Q: The target is the bacterial HTH-type transcriptional regulator SarZ: MESLQLKNQLCFPIYALSRLITTLYRPHLEKLGLTYPQYLVLLVLWENEEICVRDIGELLWLDSGTLTPLLKRMEENGFIKRFRSTQDERHMLIRLSEQGNKMKEKARIIPQTLKTELEIEEEELYAHQKEFCKLLSIVSAKSKNRSKKKRESK

The starting nanobody, numbered sequentially along its chain like the target, is: QVQLVESGGGLVQAGDSLRVSCAGSGFTFRVRDMGWFRQAPGKEREFVASISNRGSTDYADSVRGRFTISRDNAESMMYLQMNSLKPEDTAVYYCAAGNPNFLGSGGSGLARYWGQGTQVTVSS

The predicted pose of the binder on its target:
């Protein structure tokens, strides 16, 4: 049955690519004492020095069960500070520490190094990014619809 | 509590201009892409315009040259200036907020947050 052959699984390359990209980052991130998810959080904070936990989770497609322990570990490691908003104490805010802010300069070479190692033209890379974002939108919409149906209890 | 609240809708004549606004609260406005979508009676919701967190704009072909989207991150506001309105522009206009790269003419209209909409009616 051809539909059950691995070569015919349209989404398998995405799964494999996700794992291999993380492996590609590892030697560079280990030099900085970072895991890949920690690096992603820092990318958000380097653009938005202070931001609430909800927005981080939404920007990174991470749920609270994954994000909360990740942020706690990053605070323990001295990269971030967590605190309640003065405007709305129900909101937890995340800010870079001095160590986290200084890490930006140490990490600056990582994107260029990886782009050079991949030997992919910049225009082609951005075209792939657009297609992956489209697929992510489609899959995300279907997942949200299933969660809504389940909560409505029928 | 996240809210997107549209205002400025109304009844106008063909050829008139109208400006609708969207106020965002309860989230970090400046990190989101923002957009306008519309839904006419009996039709599916359709993309109108988007503006990225960095200010880059995109428009549906049916409104390009007539509509202008803008944002004010300091006030957490987004605007749609609609010029040379036509009866075909009659619809409920919805404000949307989403992750960067997820709103636009080629997107599925996947937003994290939607407003309740404001009615725009263009009489002939």
């Amino acid at each position: 049955m051809e539909s059950l052959q691995l070569k015919n699984q349209l989404c398998f390359p995405i799964y494999a690519l996700s794992r291999l990209i993380t492996t590609l980052y590892r030697p560079h991130l280990e030099k900085l004492g970072l895991t890949y998810p920690q690096y992603l959080v820092l990318l958000v904070l380097w653009e938005n020095e202070e931001i609430c936990v909800r927005d981080i989770g939404e920007l990174l497609w991470l749920d609270s069960g994954t994000l909360t322990p990740l942020l706690k570990r990053m605070e323990e490691n001295g990269f971030i500070k967590r605190f309640r908003s003065t405007q709305d104490e129900r909101h937890m805010l995340i800010r870079l520490s001095e160590q986290g802010n200084k890490m930006k300069e140490k990490a600056r070479i990582i994107p260029q190094t990886l782009k050079t190692e991949l030997e992919i033209e910049e225009e082609e890379l951005y075209a792939h990014q657009k297609e992956f974002c489209k697929l992510l939108s489609i899959v995300s919409a279907k997942s949200k619809n299933r969660s809504k149906k389940k909560r409505e209890s029928k | 509590q996240v809210q997107l609240v549209e205002s400025g809708g109304g009844l106008v004549q063909a050829g008139d201009s109208l400006r609708v606004s969207c106020a965002g609260s309860g989230f970090t406005f400046r990190v989101r892409d923002m957009g306008w979508f519309r839904q006419a009676p009996g039709k599916e919701r359709e993309f109108v315009a988007s503006i990225s967190n960095r200010g880059s704009t995109d428009y549906a072909d049916s409104v390009r040259g007539r509509f202008t989207i803008s944002r004010d991150n300091a006030e957490s506001m987004m605007y749609l200036q609609m010029n040379s309105l036509k009866p075909e522009d009659t619809a409920v206009y919805y404000c949307a907020a989403g992750n960067p790269n997820f709103l636009g003419s080629g997107g599925s209209g996947l937003a994290r947050y939607w407003g309740q909409g404001t009615q725009v009616t263009v009489s002939s």

A: Every structure and outcome here is a computed prediction, with no experiment behind it.

Q: What do G26N and R32A do in the nanobody's CDR1?

A: The Gly26 backbone hydrogen-bonds to target Arg54, and Arg32 forms salt bridges with target Asp55 and Glu58. Predicted affinity falls sharply, and no reliable complex emerges. Losing the charge pairs is a plausible cause, though G26N may contribute.

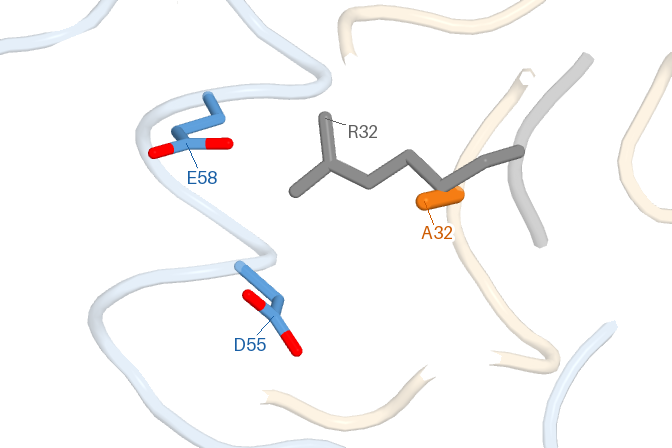
R32A beside target Asp55 and Glu58, with the old side chain gray, the new one orange and target residues blue. Each close-up shows one of several predicted models, with close polar atoms joined by dashes; the text counts only contacts that most of the models share.

Q: What about V31K, in the same loop?

A: Val31 rests against target Asn48, Ile51 and Leu59. By the model, this mutant is far less likely to bind. A long, charged lysine probably suits that partly hydrophobic patch poorly.

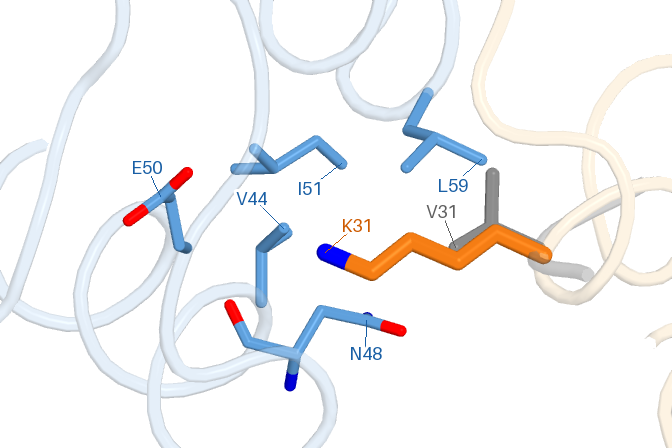
V31K laid onto the parent's pose, near target Asn48, Ile51 and Leu59.

Q: And G107L with A111Y, in CDR3?

A: Gly107 has no consistent contact, and Ala111 only grazes target Lys144. Predicted affinity rises, and both mutations enter the parent sequence. Leu107 lies against Cys133, Lys134 and Ser137 on a target helix, while the Tyr111 backbone hydrogen-bonds to target Lys144. Nearby, binder Gly109 gains backbone hydrogen bonds to target Ser137 and Ser140, and binder Leu110 reaches target Trp61, although binder Phe102 leaves target Trp61 and Ser137. The loop seems to settle along the helix, but neither mutation can take sole credit.

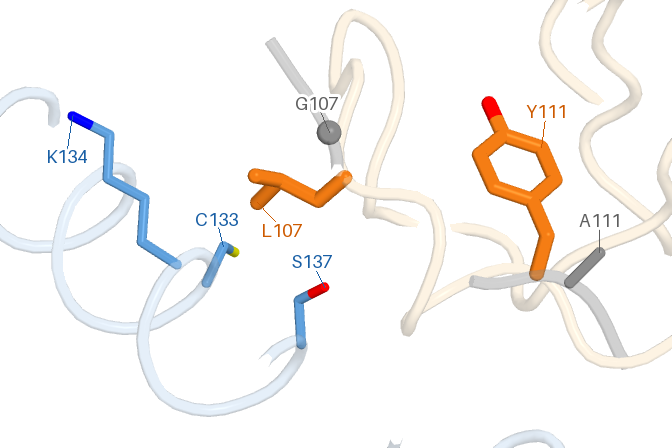
G107L and A111Y with target Cys133, Lys134 and Ser137.

Q: How does R54L in CDR2 fare with N99K in CDR3?

A: The binder's Arg54 brushes target Glu47. Asn99 hydrogen-bonds to the backbone of target Glu58 and leans on Leu59 beside it. Predicted affinity drops steeply, leaving no dependable placement. Lysine may be unable to reproduce the short amide's hydrogen bond, though R54L could also matter.

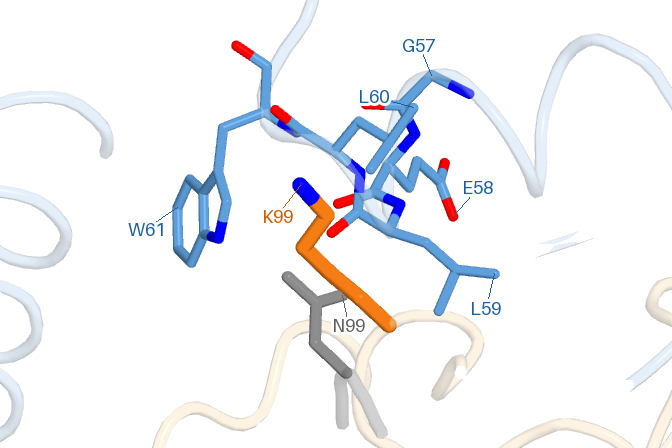
N99K overlaid on the parent's pose, near target Glu58, Leu59 and Trp61.

Q: What happens with L110K?

A: Leu110, in CDR3, sits against target Trp61, Leu136 and Ser137. The model finds binding much less likely. This single mutation suggests that the largely nonpolar site cannot compensate for burying a charge.

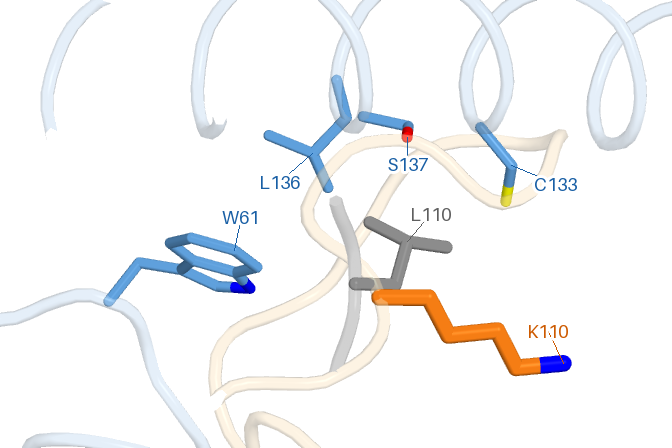
L110K laid onto the parent's pose, with target Trp61, Cys133, Leu136 and Ser137.

Q: And R54K together with G109S?

A: Binder Arg54 has only its marginal contact with target Glu47, while the Gly109 backbone hydrogen-bonds to target Ser137, Ser140 and Lys144. Predicted affinity falls a long way, with no trustworthy complex. Glycine lets a backbone approach closely, so even serine might crowd the helix, but its effect is not isolated.

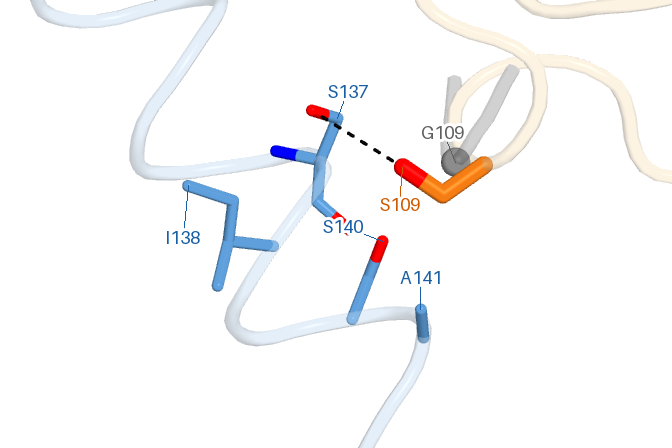
G109S beside target Ser137, Ile138, Ser140 and Ala141.

Q: What does P100D do?

A: Pro100, in CDR3, rests on target Leu59. The mutant is far less likely to bind, according to the model. Aspartate would put a negative charge beside that leucine and near target Asp55 and Glu58, which probably repel it.

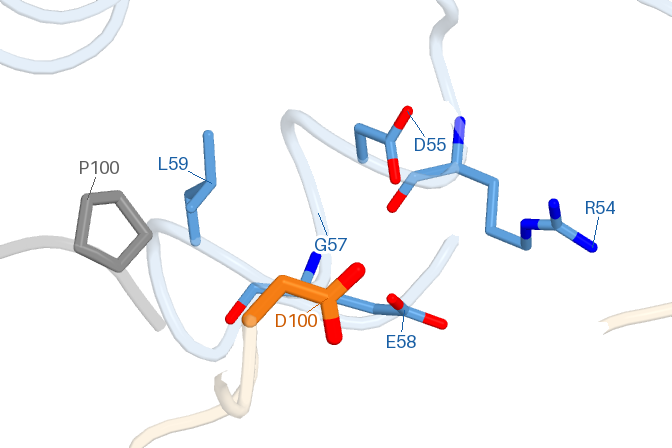
P100D overlaid on the parent's pose, near target Asp55, Glu58 and Leu59.

Q: How about P100F with S108N?

A: Pro100 contacts target Leu59, and Ser108, further along CDR3, skims target Ser137. Predicted affinity is about unchanged, so the parent sequence stays. Phe100 finds no lasting contact, and Asn108 skims the same serine. The proline's contact thus looks dispensable, which points to charge as the trouble with aspartate.

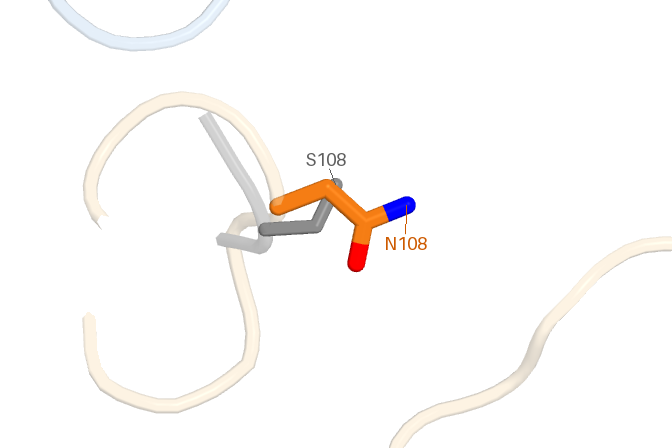
S108N, with no target residue close enough to be drawn.

Q: What comes of V31I and L107R?

A: Val31 now touches target Asn48 and Ile51, and Leu107 lies on target Cys133, Lys134 and Ser137. Binding becomes much less likely in the model, which cannot place the nanobody reliably. Arginine may be repelled by target Lys134, or isoleucine may overfill the valine's space.

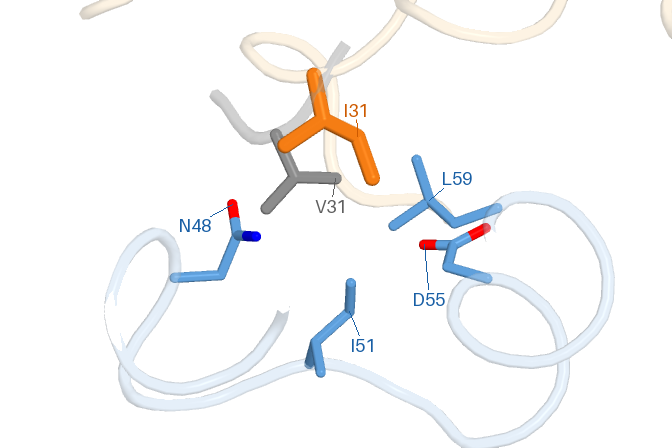
V31I among target Asn48, Ile51, Asp55 and Leu59.

Q: And L107S with L110A?

A: Between them, these leucines cover target Trp61, Cys133, Lys134, Leu136 and Ser137. Predicted affinity falls heavily. There is no credible complex to inspect, but two small side chains presumably bury too little hydrophobic surface.

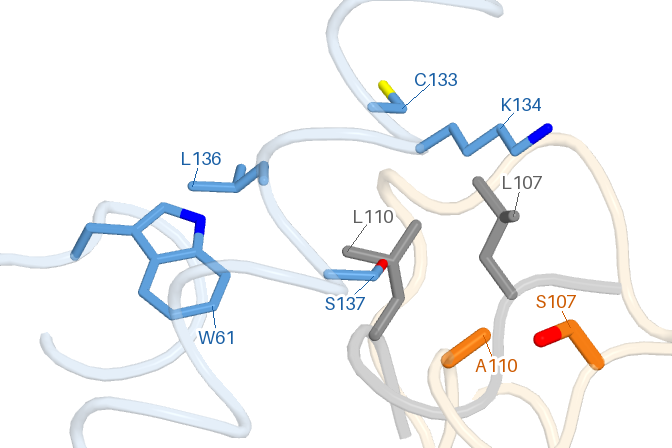
L107S and L110A with target Trp61, Cys133, Lys134, Leu136 and Ser137.

Q: Back in CDR1, what do T28R and R32H do?

A: Thr28 hydrogen-bonds to target Asp55, and Arg32 pairs with target Asp55 and Glu58. By the model, this mutant is less likely to bind. Arg28 hydrogen-bonds to the backbone of target Glu50 instead, and His32 hardly reaches target Glu58. Binder Arg30 loses its bond to target Glu50, and binder Val31 leaves target Asn48 and Ile51. Binder Asn99 gains a backbone partner in target Leu59, and binder Phe102 meets target Trp61, but these apparently cannot offset the lost salt bridges and packing.

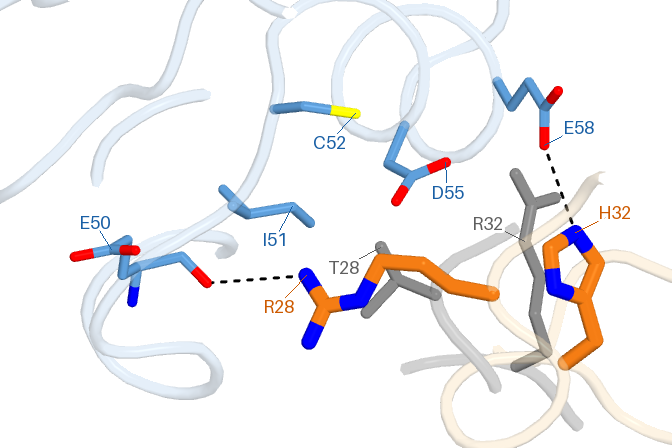
T28R and R32H near target Glu50, Ile51, Asp55 and Glu58.

Q: What about G109S with L110H?

A: Gly109 bonds through its backbone to target Ser137, Ser140 and Lys144, and Leu110 meets target Trp61, Leu136 and Ser137. Predicted affinity drops sharply, with no convincing placement. Histidine may be too polar for the site, serine may crowd the helix, or both.

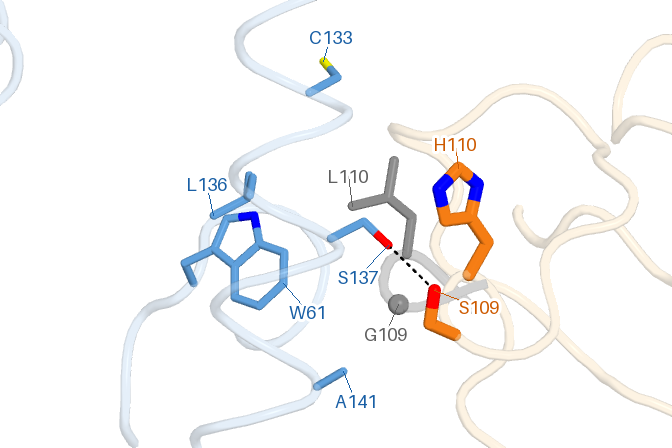
G109S and L110H with target Trp61, Leu136, Ser137 and Ala141.

Q: And F102P with L110F?

A: Phe102, in CDR3, only grazes target Cys133, while Leu110 rests on target Trp61, Leu136 and Ser137. The model rates this mutant more likely to bind, and it becomes the parent sequence. Pro102 sits against target Gln129 and Cys133, Phe110 keeps the leucine's partners and adds target Cys133, and binder Leu103 reaches target Lys134. The ring may fill the nonpolar site more fully while proline shapes the loop, though their contributions cannot be separated.

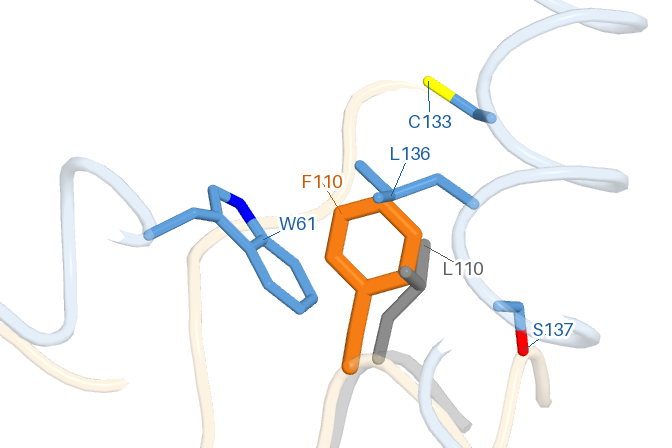
L110F with target Trp61, Cys133, Leu136 and Ser137.

Q: How do G109M and F110L fare?

A: The Gly109 backbone bonds to target Ser137 and Ser140, and Phe110 touches target Trp61, Cys133, Leu136 and Ser137. Predicted affinity falls steeply, and no reliable complex forms. Since leucine serves at 110 in earlier parent sequences, methionine's bulk is the likelier cause.

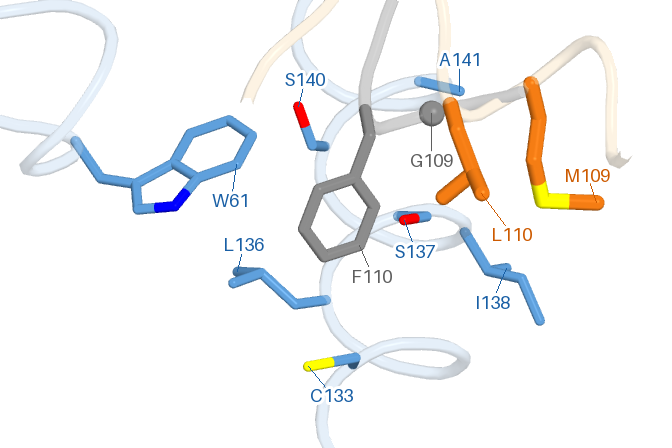
G109M and F110L near target Trp61, Leu136, Ser137 and Ser140.

Q: What happens with L107Y and G109T?

A: Leu107 lies on target Cys133, Lys134 and Ser137, and Gly109 bonds to target Ser137 and Ser140. This mutant is far less likely to bind, by the model, and its placement is uncertain. Branched threonine may push the loop off the helix, although tyrosine could also fit poorly.

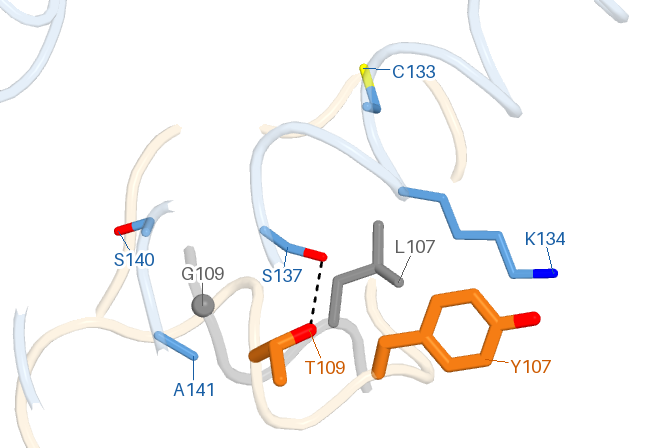
L107Y and G109T with target Cys133, Lys134, Ser137 and Ser140.

Q: What does R112F do?

A: Arg112, in CDR3, lies against target Glu58 and forms a salt bridge with it. Predicted affinity rises, and the mutation is kept. Phe112 gives up the salt bridge but still touches target Glu58, and adds target Trp61 and Lys144. Broader packing probably outweighs the charge pair, and removing a positive charge near that lysine may help.

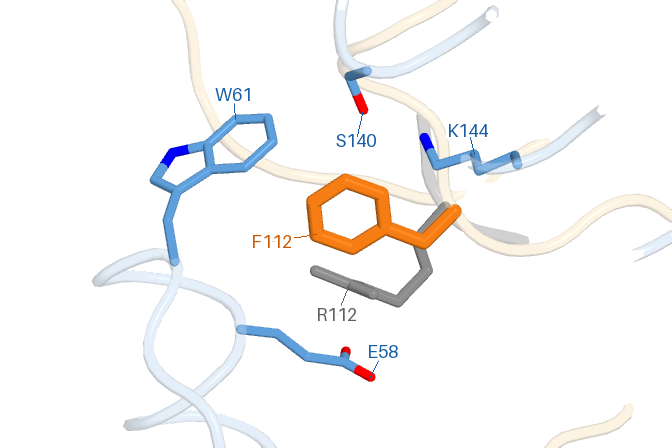
R112F among target Glu58, Trp61, Ser140 and Lys144.

Q: Which design is best overall?

A: It carries F102P, G107L, L110F, A111Y and R112F, all in CDR3. Its interface is confidently modelled, and its predicted affinity is far above that of the starting nanobody.

Its sequence is: QVQLVESGGGLVQAGDSLRVSCAGSGFTFRVRDMGWFRQAPGKEREFVASISNRGSTDYADSVRGRFTISRDNAESMMYLQMNSLKPEDTAVYYCAAGNPNPLGSGLSGFYFYWGQGTQVTVSS

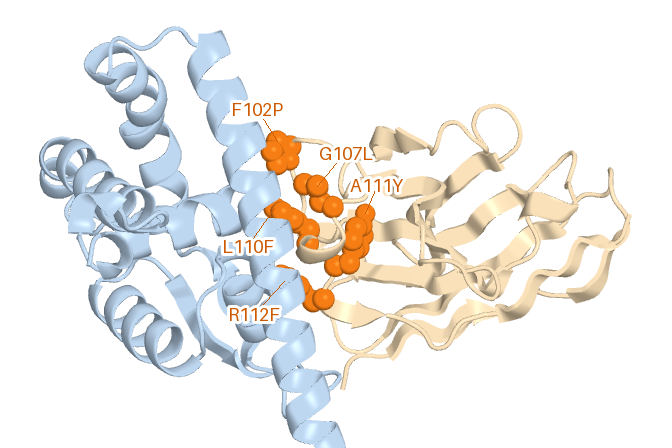
The whole final complex, with the target pale blue, the binder pale orange and side chains that differ from the start as orange spheres.

Q: So what does SarZ want from a binder?

A: The predictions favor a grip on two regions. Around target Asp55, Glu58 and Leu59, they favor a positive Arg32, hydrogen bonds from binder Thr28, Asn99 and Tyr113, and a compact, nonpolar Val31. Across target Trp61 and the helix from Gln129 to Lys144, they favor hydrophobic CDR3 residues: Pro102, Leu107, and aromatic Phe110 and Phe112. The backbones of binder Gly109 and Tyr111 hydrogen-bond to that helix.

They disfavor lysine at binder positions 31 and 110, aspartate at 100, and shrinking 107 and 110 together. Binder Arg32 and Gly109 also appear best left alone: every mutant replacing either loses predicted affinity, though each carries a second mutation.